Minibinder variants against a Vibrio glutathione binding-like protein

The starting design is a 68-residue minibinder that lays its second and third helices, and the loop between them, across a largely helical face of a glutathione binding-like protein from Vibrio.

Target sequence: ASELVRTALEQAKVEMWHRVVEFQGLYAGFQAFRNISGIYKDRENCIVEWGYESRNRVGAFLPILDERLSESEYLATDAFTIVDITAYIFIEFAENALELTVLKDYSNIARWFKSVEQRPSFHRGA

Starting design: MSEFEEFADEFSSIAKKKGKNAEKIARMLMNLLEDAEEYPDEEEAFRVFETAVTMREMYLEKKERKNS

In silico complex, binder last:
């Protein structure tokens, strides 16, 4: 296949995984937290049952993410991309804000999460 | 001033207004974006930044309520 075909396929993987992480990770996590915690109760109608359902959906997404990371060093491709940045934010939130035991329960996510934190760029200027 | 420098200045300004945790996340994001194989457009980078800051602030708010 031509280099243009390979580039388009890799771009499609990046676009696909970025949307997947945004909707099944970040959006679901955000819905879970805001509805359970009531942080925006003064300006929106919080629906606790939807919060818990959203948290369940986050939980169902985690094994999909873990399996993907068992097949690839980084989430979208074998290279570090913006998708890993977005996914890192999601996992940190799930672990700390949603009180899910992600890093304990999912070894491939845990390995990948640590590898992002160990990048020299992660700590530069800290 | 280049477009990237204008982006970086705007990014830093927003982060400083939000506080030290936002500033820390912004520095981490800028460093990681430089490292990424795909160069995101500015709109995508801003969405990632805003998401990171928002979710971190939500987490910190929960932590403060738990401690009070």
């Amino acid at each position: 296949a031509s280099e243009l075909v390979r580039t388009a396929l890799e771009q499609a993987k990046v676009e696909m995984w970025h949307r997947v992480v945004e909707f099944q990770g970040l959006y679901a996590g955000f819905q879970a937290f805001r509805n359970i915690s009531g942080i925006y109760k003064d300006r929106e109608n919080c629906i606790v049952e939807w919060g818990y359902e959203s948290r369940n959906r986050v939980g169902a997404f985690l094994p999909i993410l873990d399996e993907r990371l068992s097949e690839s060093e980084y989430l979208a491709t074998d290279a570090f991309t913006i998708v890993d940045i977005t996914a890192y934010i999601f996992i940190e939130f799930a672990e700390n804000a949603l009180e899910l035991t992600v890093l304990k329960d999912y070894s491939n996510i845990a390995r990948w999460f640590k590898s992002v934190e160990q990048r020299p760029s992660f700590h530069r200027g800290a | 001033m280049s477009e990237f420098e204008e982006f970086a200045d705007e990014f830093s300004s927003i982060a400083k207004k939000k506080g030290k945790n936002a500033e820390k996340i912004a520095r981490m994001l800028m460093n990681l974006l430089e490292d990424a194989e795909e160069y995101p457009d500015e709109e995508e980078a801003f969405r990632v930044f805003e998401t990171a800051v928002t979710m971190r602030e939500m987490y910190l708010e929960k932590k403060e309520r738990k401690n009070s």

Binder helix 2 covers target F80, I85 and F122, with polar links to R119, S121 and R124. Helix 3 runs past target L26, F30, F33, I89 and F93. All structures and effects here come from computation, not experiment. Each variant is built on, and compared with, the best design so far, called the incumbent. Swaps always refer to binder residues.

The first variant is M28I/M55L. M28 touches target F122, and M55 lies against target L26 and F93. The predicted verdict is beneficial, and both swaps are kept. I28 stays on F122, while L55 sits between target F30 and F93. Less flexible branched side chains may suit these aromatic surfaces, though neither swap can be credited alone.

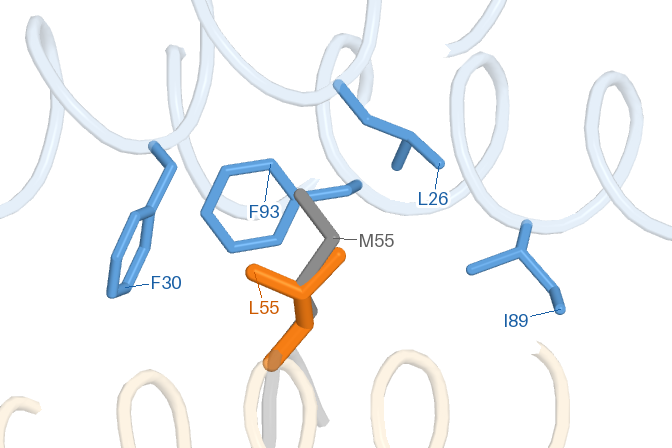
M55L near target L26, F30 and F93, with the old side chain gray, the new one orange and target residues blue. In every panel, a dashed line is a polar contact in that particular model; a bond that most other predictions lack is treated as absent in the text.

In L29W/K62I, L29 only grazes target I85 and I89, and K62 rests on target F33 and S37. This binder is predicted to underperform the incumbent. W29 reaches target I82 and I85, and I62 adds I39, but binder V48 loses I82. The bulky tryptophan may displace its neighbours.

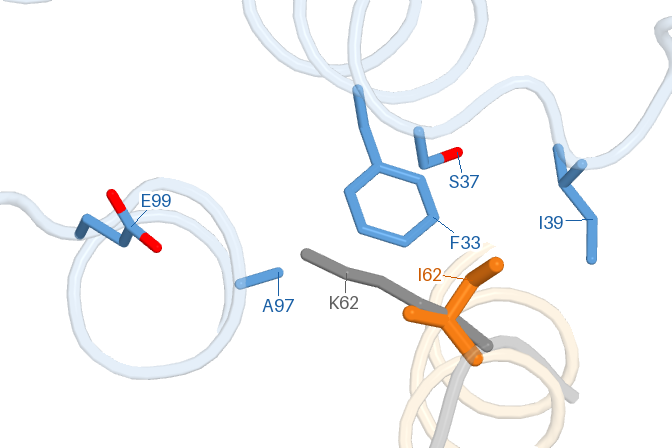
K62I near target F33, S37 and I39.

E44T/V48F replaces E44, which forms a salt bridge with target R19 near the like-charged E22, and V48, which touches target I82. The pair presumably makes the binder inferior to the incumbent. T44 just brushes target H18, and F48 lies on H18 and E22. Losing the bridge or placing a ring on polar ground could be responsible.

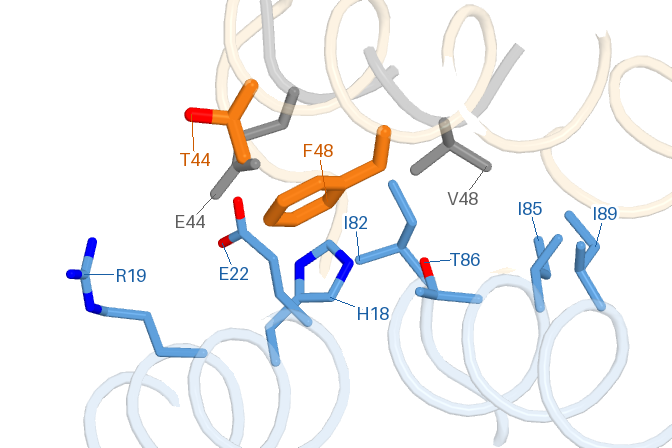
V48F and E44T near target H18, R19, E22 and I82.

L32I changes a leucine nestled among target F80, I85 and F122. The swap is predicted to hinder binding severely. The model no longer places the binder with confidence. Since the two residues are equal in size, isoleucine's branch next to the backbone probably fits this pocket or the helix poorly.

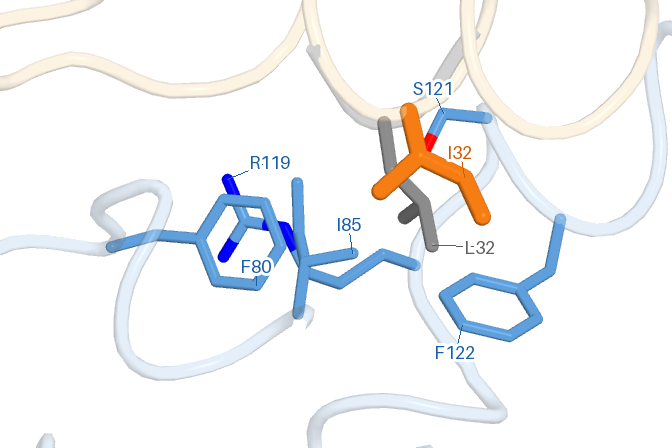
L32I near target F80, I85 and F122.

E34Y/E37I alters E34, paired with target R124, and E37, which touches target A79 and shares a backbone hydrogen bond with F80. The computed verdict is detrimental. I37 preserves both interactions, but Y34 finds no lasting partner, making the lost salt bridge the likelier cause.

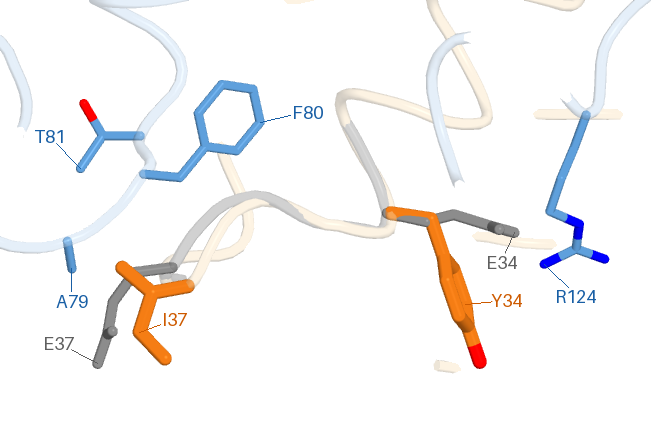
E37I and E34Y near target A79, F80 and R124.

I25F changes a residue with no consistent target contact. The resulting binder is predicted to outbind the incumbent, and F25 is carried forward. The ring reaches target I89, and the binder shifts, bringing its L29 onto I89 and its Y39 onto target V14. The longer side chain apparently covers hydrophobic surface that isoleucine cannot reach.

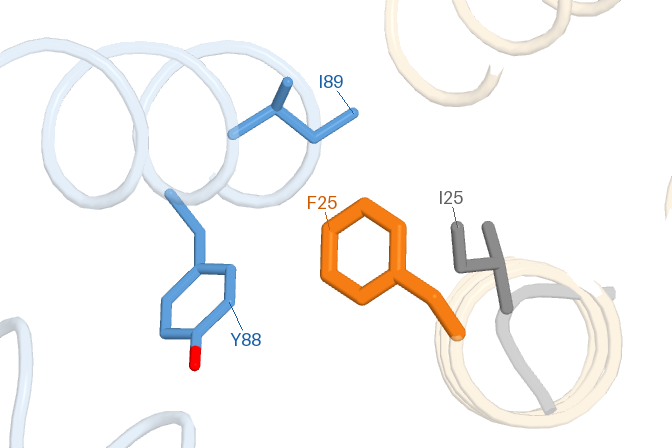
I25F near target Y88 and I89.

In F49Y/Y59Q, F49 lies over target I82, I85 and I89, while Y59 touches target F33, F93, N96 and A97 and hydrogen-bonds to E92. The modelled binder is far inferior to the incumbent. Y49 loses steady contact, and Q59 retains only F93 and A97. A hydroxyl is probably unwelcome among the isoleucines, and glutamine lacks the ring's broad face.

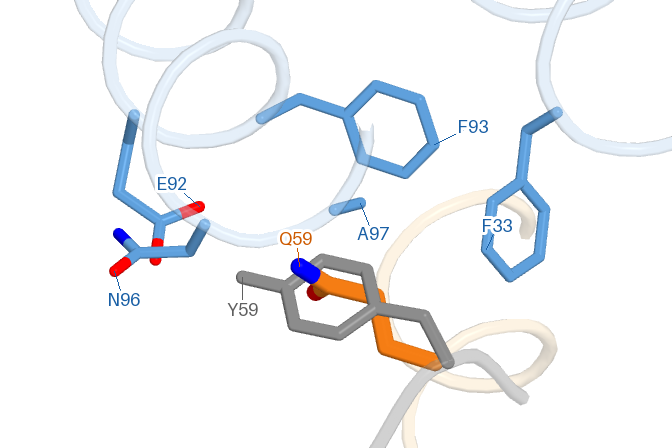
Y59Q near target F33, E92, F93, N96 and A97.

L33Q/D35N replaces L33, which sits on target I82 and I85, and D35, which bridges to target R119 and hydrogen-bonds to S121. Together the swaps are expected to hinder binding badly. The binder moves, Q33 loses I82, and N35 still touches S121 but makes neither polar link. The amides plausibly fall short on hydrophobicity at one site and charge at the other.

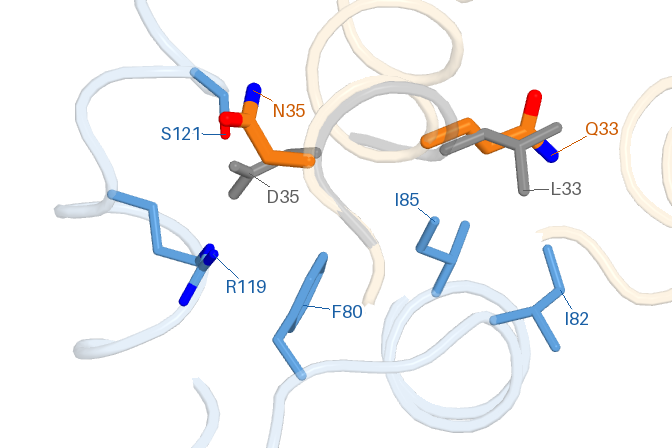
D35N and L33Q near target I82, I85, R119 and S121.

Y59F removes just the hydroxyl through which Y59 bonds to target E92. The predicted effect is detrimental. F59 keeps target N96 and A97 but loses F33 and F93 along with the bond, suggesting that the hydroxyl helps position the ring.

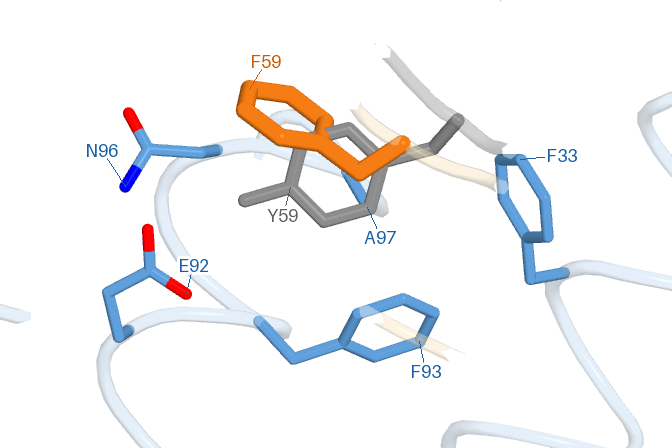
Y59F near target F33, E92, F93, N96 and A97.

R56L replaces an arginine that forms a salt bridge with target E92. This binder is expected to underperform the incumbent. L56 makes no stable contact and the pose changes, probably because leucine offers the glutamate neither reach nor charge.

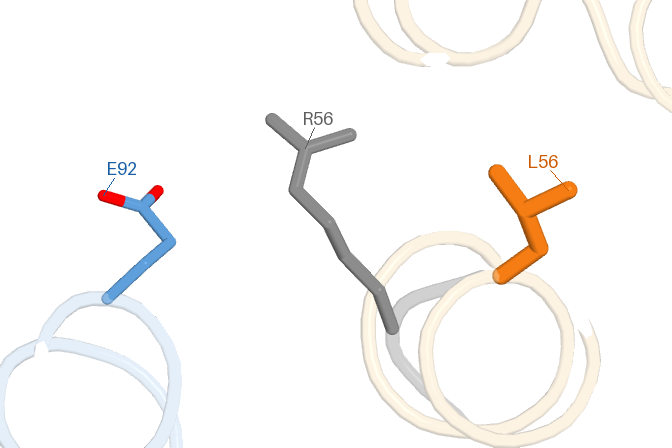
R56L near target E92.

D35G strips away the side chain that engages target R119 and S121. In the prediction, it leaves the binder far inferior to the incumbent. The binder shifts, and G35 makes only a backbone hydrogen bond to R119. As with N35, the missing carboxylate is a likely cause, and glycine may also loosen the helix.

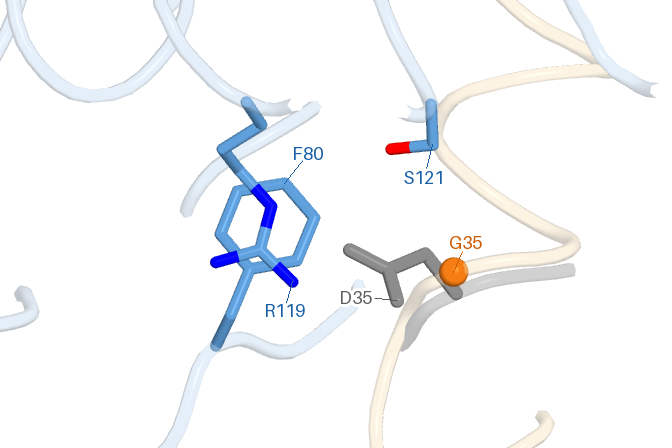
D35G near target F80, R119 and S121.

R56P/K62E changes R56, the partner of target E92, and K62, which touches target S37 and hydrogen-bonds to its backbone. The pair is predicted to hinder binding. P56 has no steady contact, and E62 merely skims target F33. Both polar links disappear, and proline could also distort helix 3.

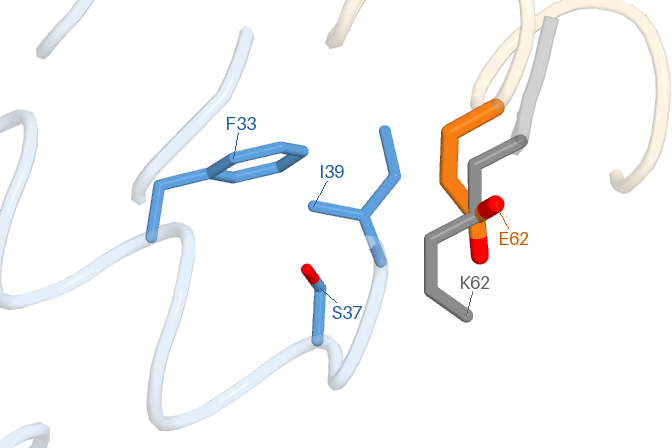
K62E near target F33, S37 and I39.

In L32N/Y39V, L32 contacts target F80, I85, V116 and F122, and Y39 touches target V14. The modelled verdict is detrimental. The pose shifts and V39 loses contact, while N32 stays in the pocket and hydrogen-bonds to target S121. Asparagine's leucine-like shape may let it fit, but its new bonds evidently do not offset the pair's loss of hydrophobic contact.

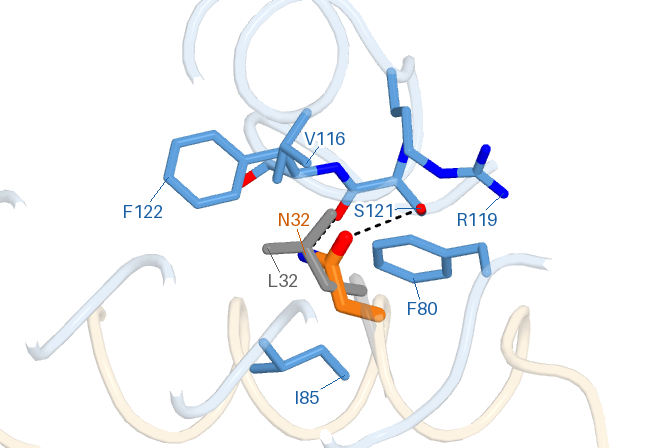
L32N near target F80, I85, S121 and F122.

A36Y/V48R enlarges A36, tucked against target F80 and T81, and V48, now beside target E22. This binder is predicted to fall far short of the incumbent. R48 gains a salt bridge with E22, but Y36 trades F80 for I82, and binder E37 loses its backbone bond to F80. The tyrosine may pry the loop away.

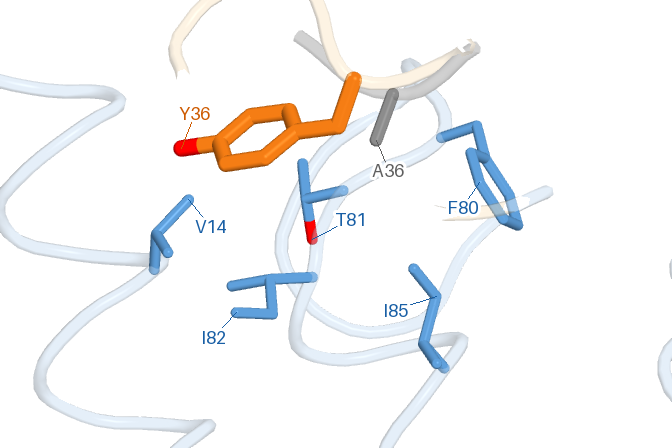
A36Y near target F80, T81 and I82.

A52L/M58A changes A52, which touches target I89, and M58, which lies against target I39 and Y40. The pair presumably makes the binder far superior to the incumbent, and both swaps are kept. L52 spans target L26, T86 and I89, while A58 meets F30. Leucine probably fills a hollow left by alanine, and trimming M58 may help the helix settle, but their shares cannot be separated.

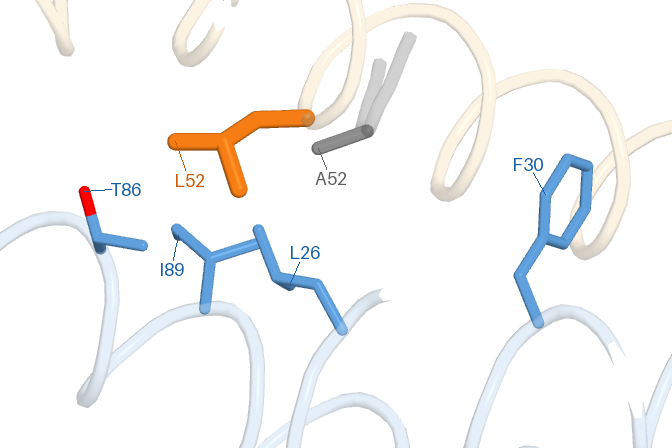
A52L near target L26, T86 and I89.

In L32F/E34Q, L32 sits against target I85 and F122, and E34 now scarcely reaches target R124. The swaps are predicted to hinder binding greatly. No reliable placement emerges, so contacts cannot explain the result. Given the sensitivity of position 32, an oversized ring is the likelier cause.

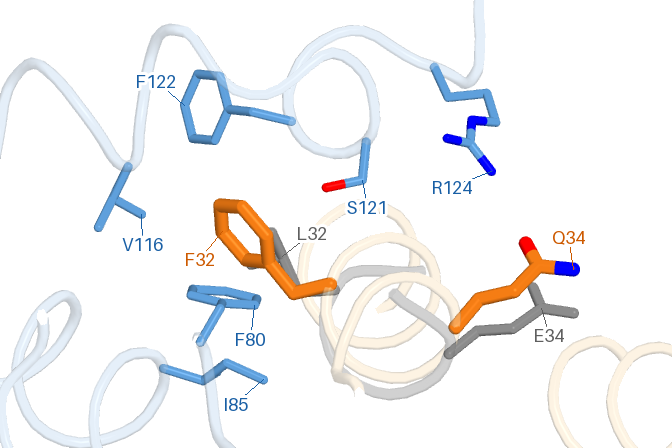
L32F and E34Q near target I85, F122 and R124.

The best design overall is I25F/M28I/A52L/M55L/M58A, with a confidently modelled interface and predicted binding far better than the starting design's.

Final design: MSEFEEFADEFSSIAKKKGKNAEKFARILMNLLEDAEEYPDEEEAFRVFETLVTLREAYLEKKERKNS

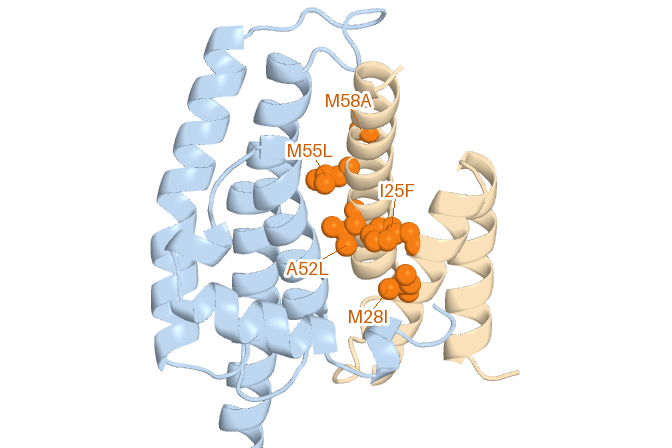
The final complex, with the target pale blue, the binder pale orange and side chains that differ from the start as orange spheres.

The predictions favor well-fitted hydrophobic cover along target L26, I82, I85, I89 and F122. On the binder, that means phenylalanine at 25, leucine at 32 and, judging from paired swaps, leucine at 33 and 52 and phenylalanine at 49. Target F30, F33 and F93 are served by L55, a small residue at 58 and tyrosine at 59.

Around that core, the predictions favor aspartate at binder position 35 for target R119 and S121, and a small residue at 36 that lets the loop bond to the backbone of target F80. Binder R56 is also worth retaining, although its bridge to target E92 is not seen in the final model, as are E44 and K62 on weaker evidence. They disfavor reshaping L32, removing the charge at 35 or 56, putting polar groups against the target's isoleucines, and adding bulk at 29, 36 or 48, though these last two cautions rest on paired swaps.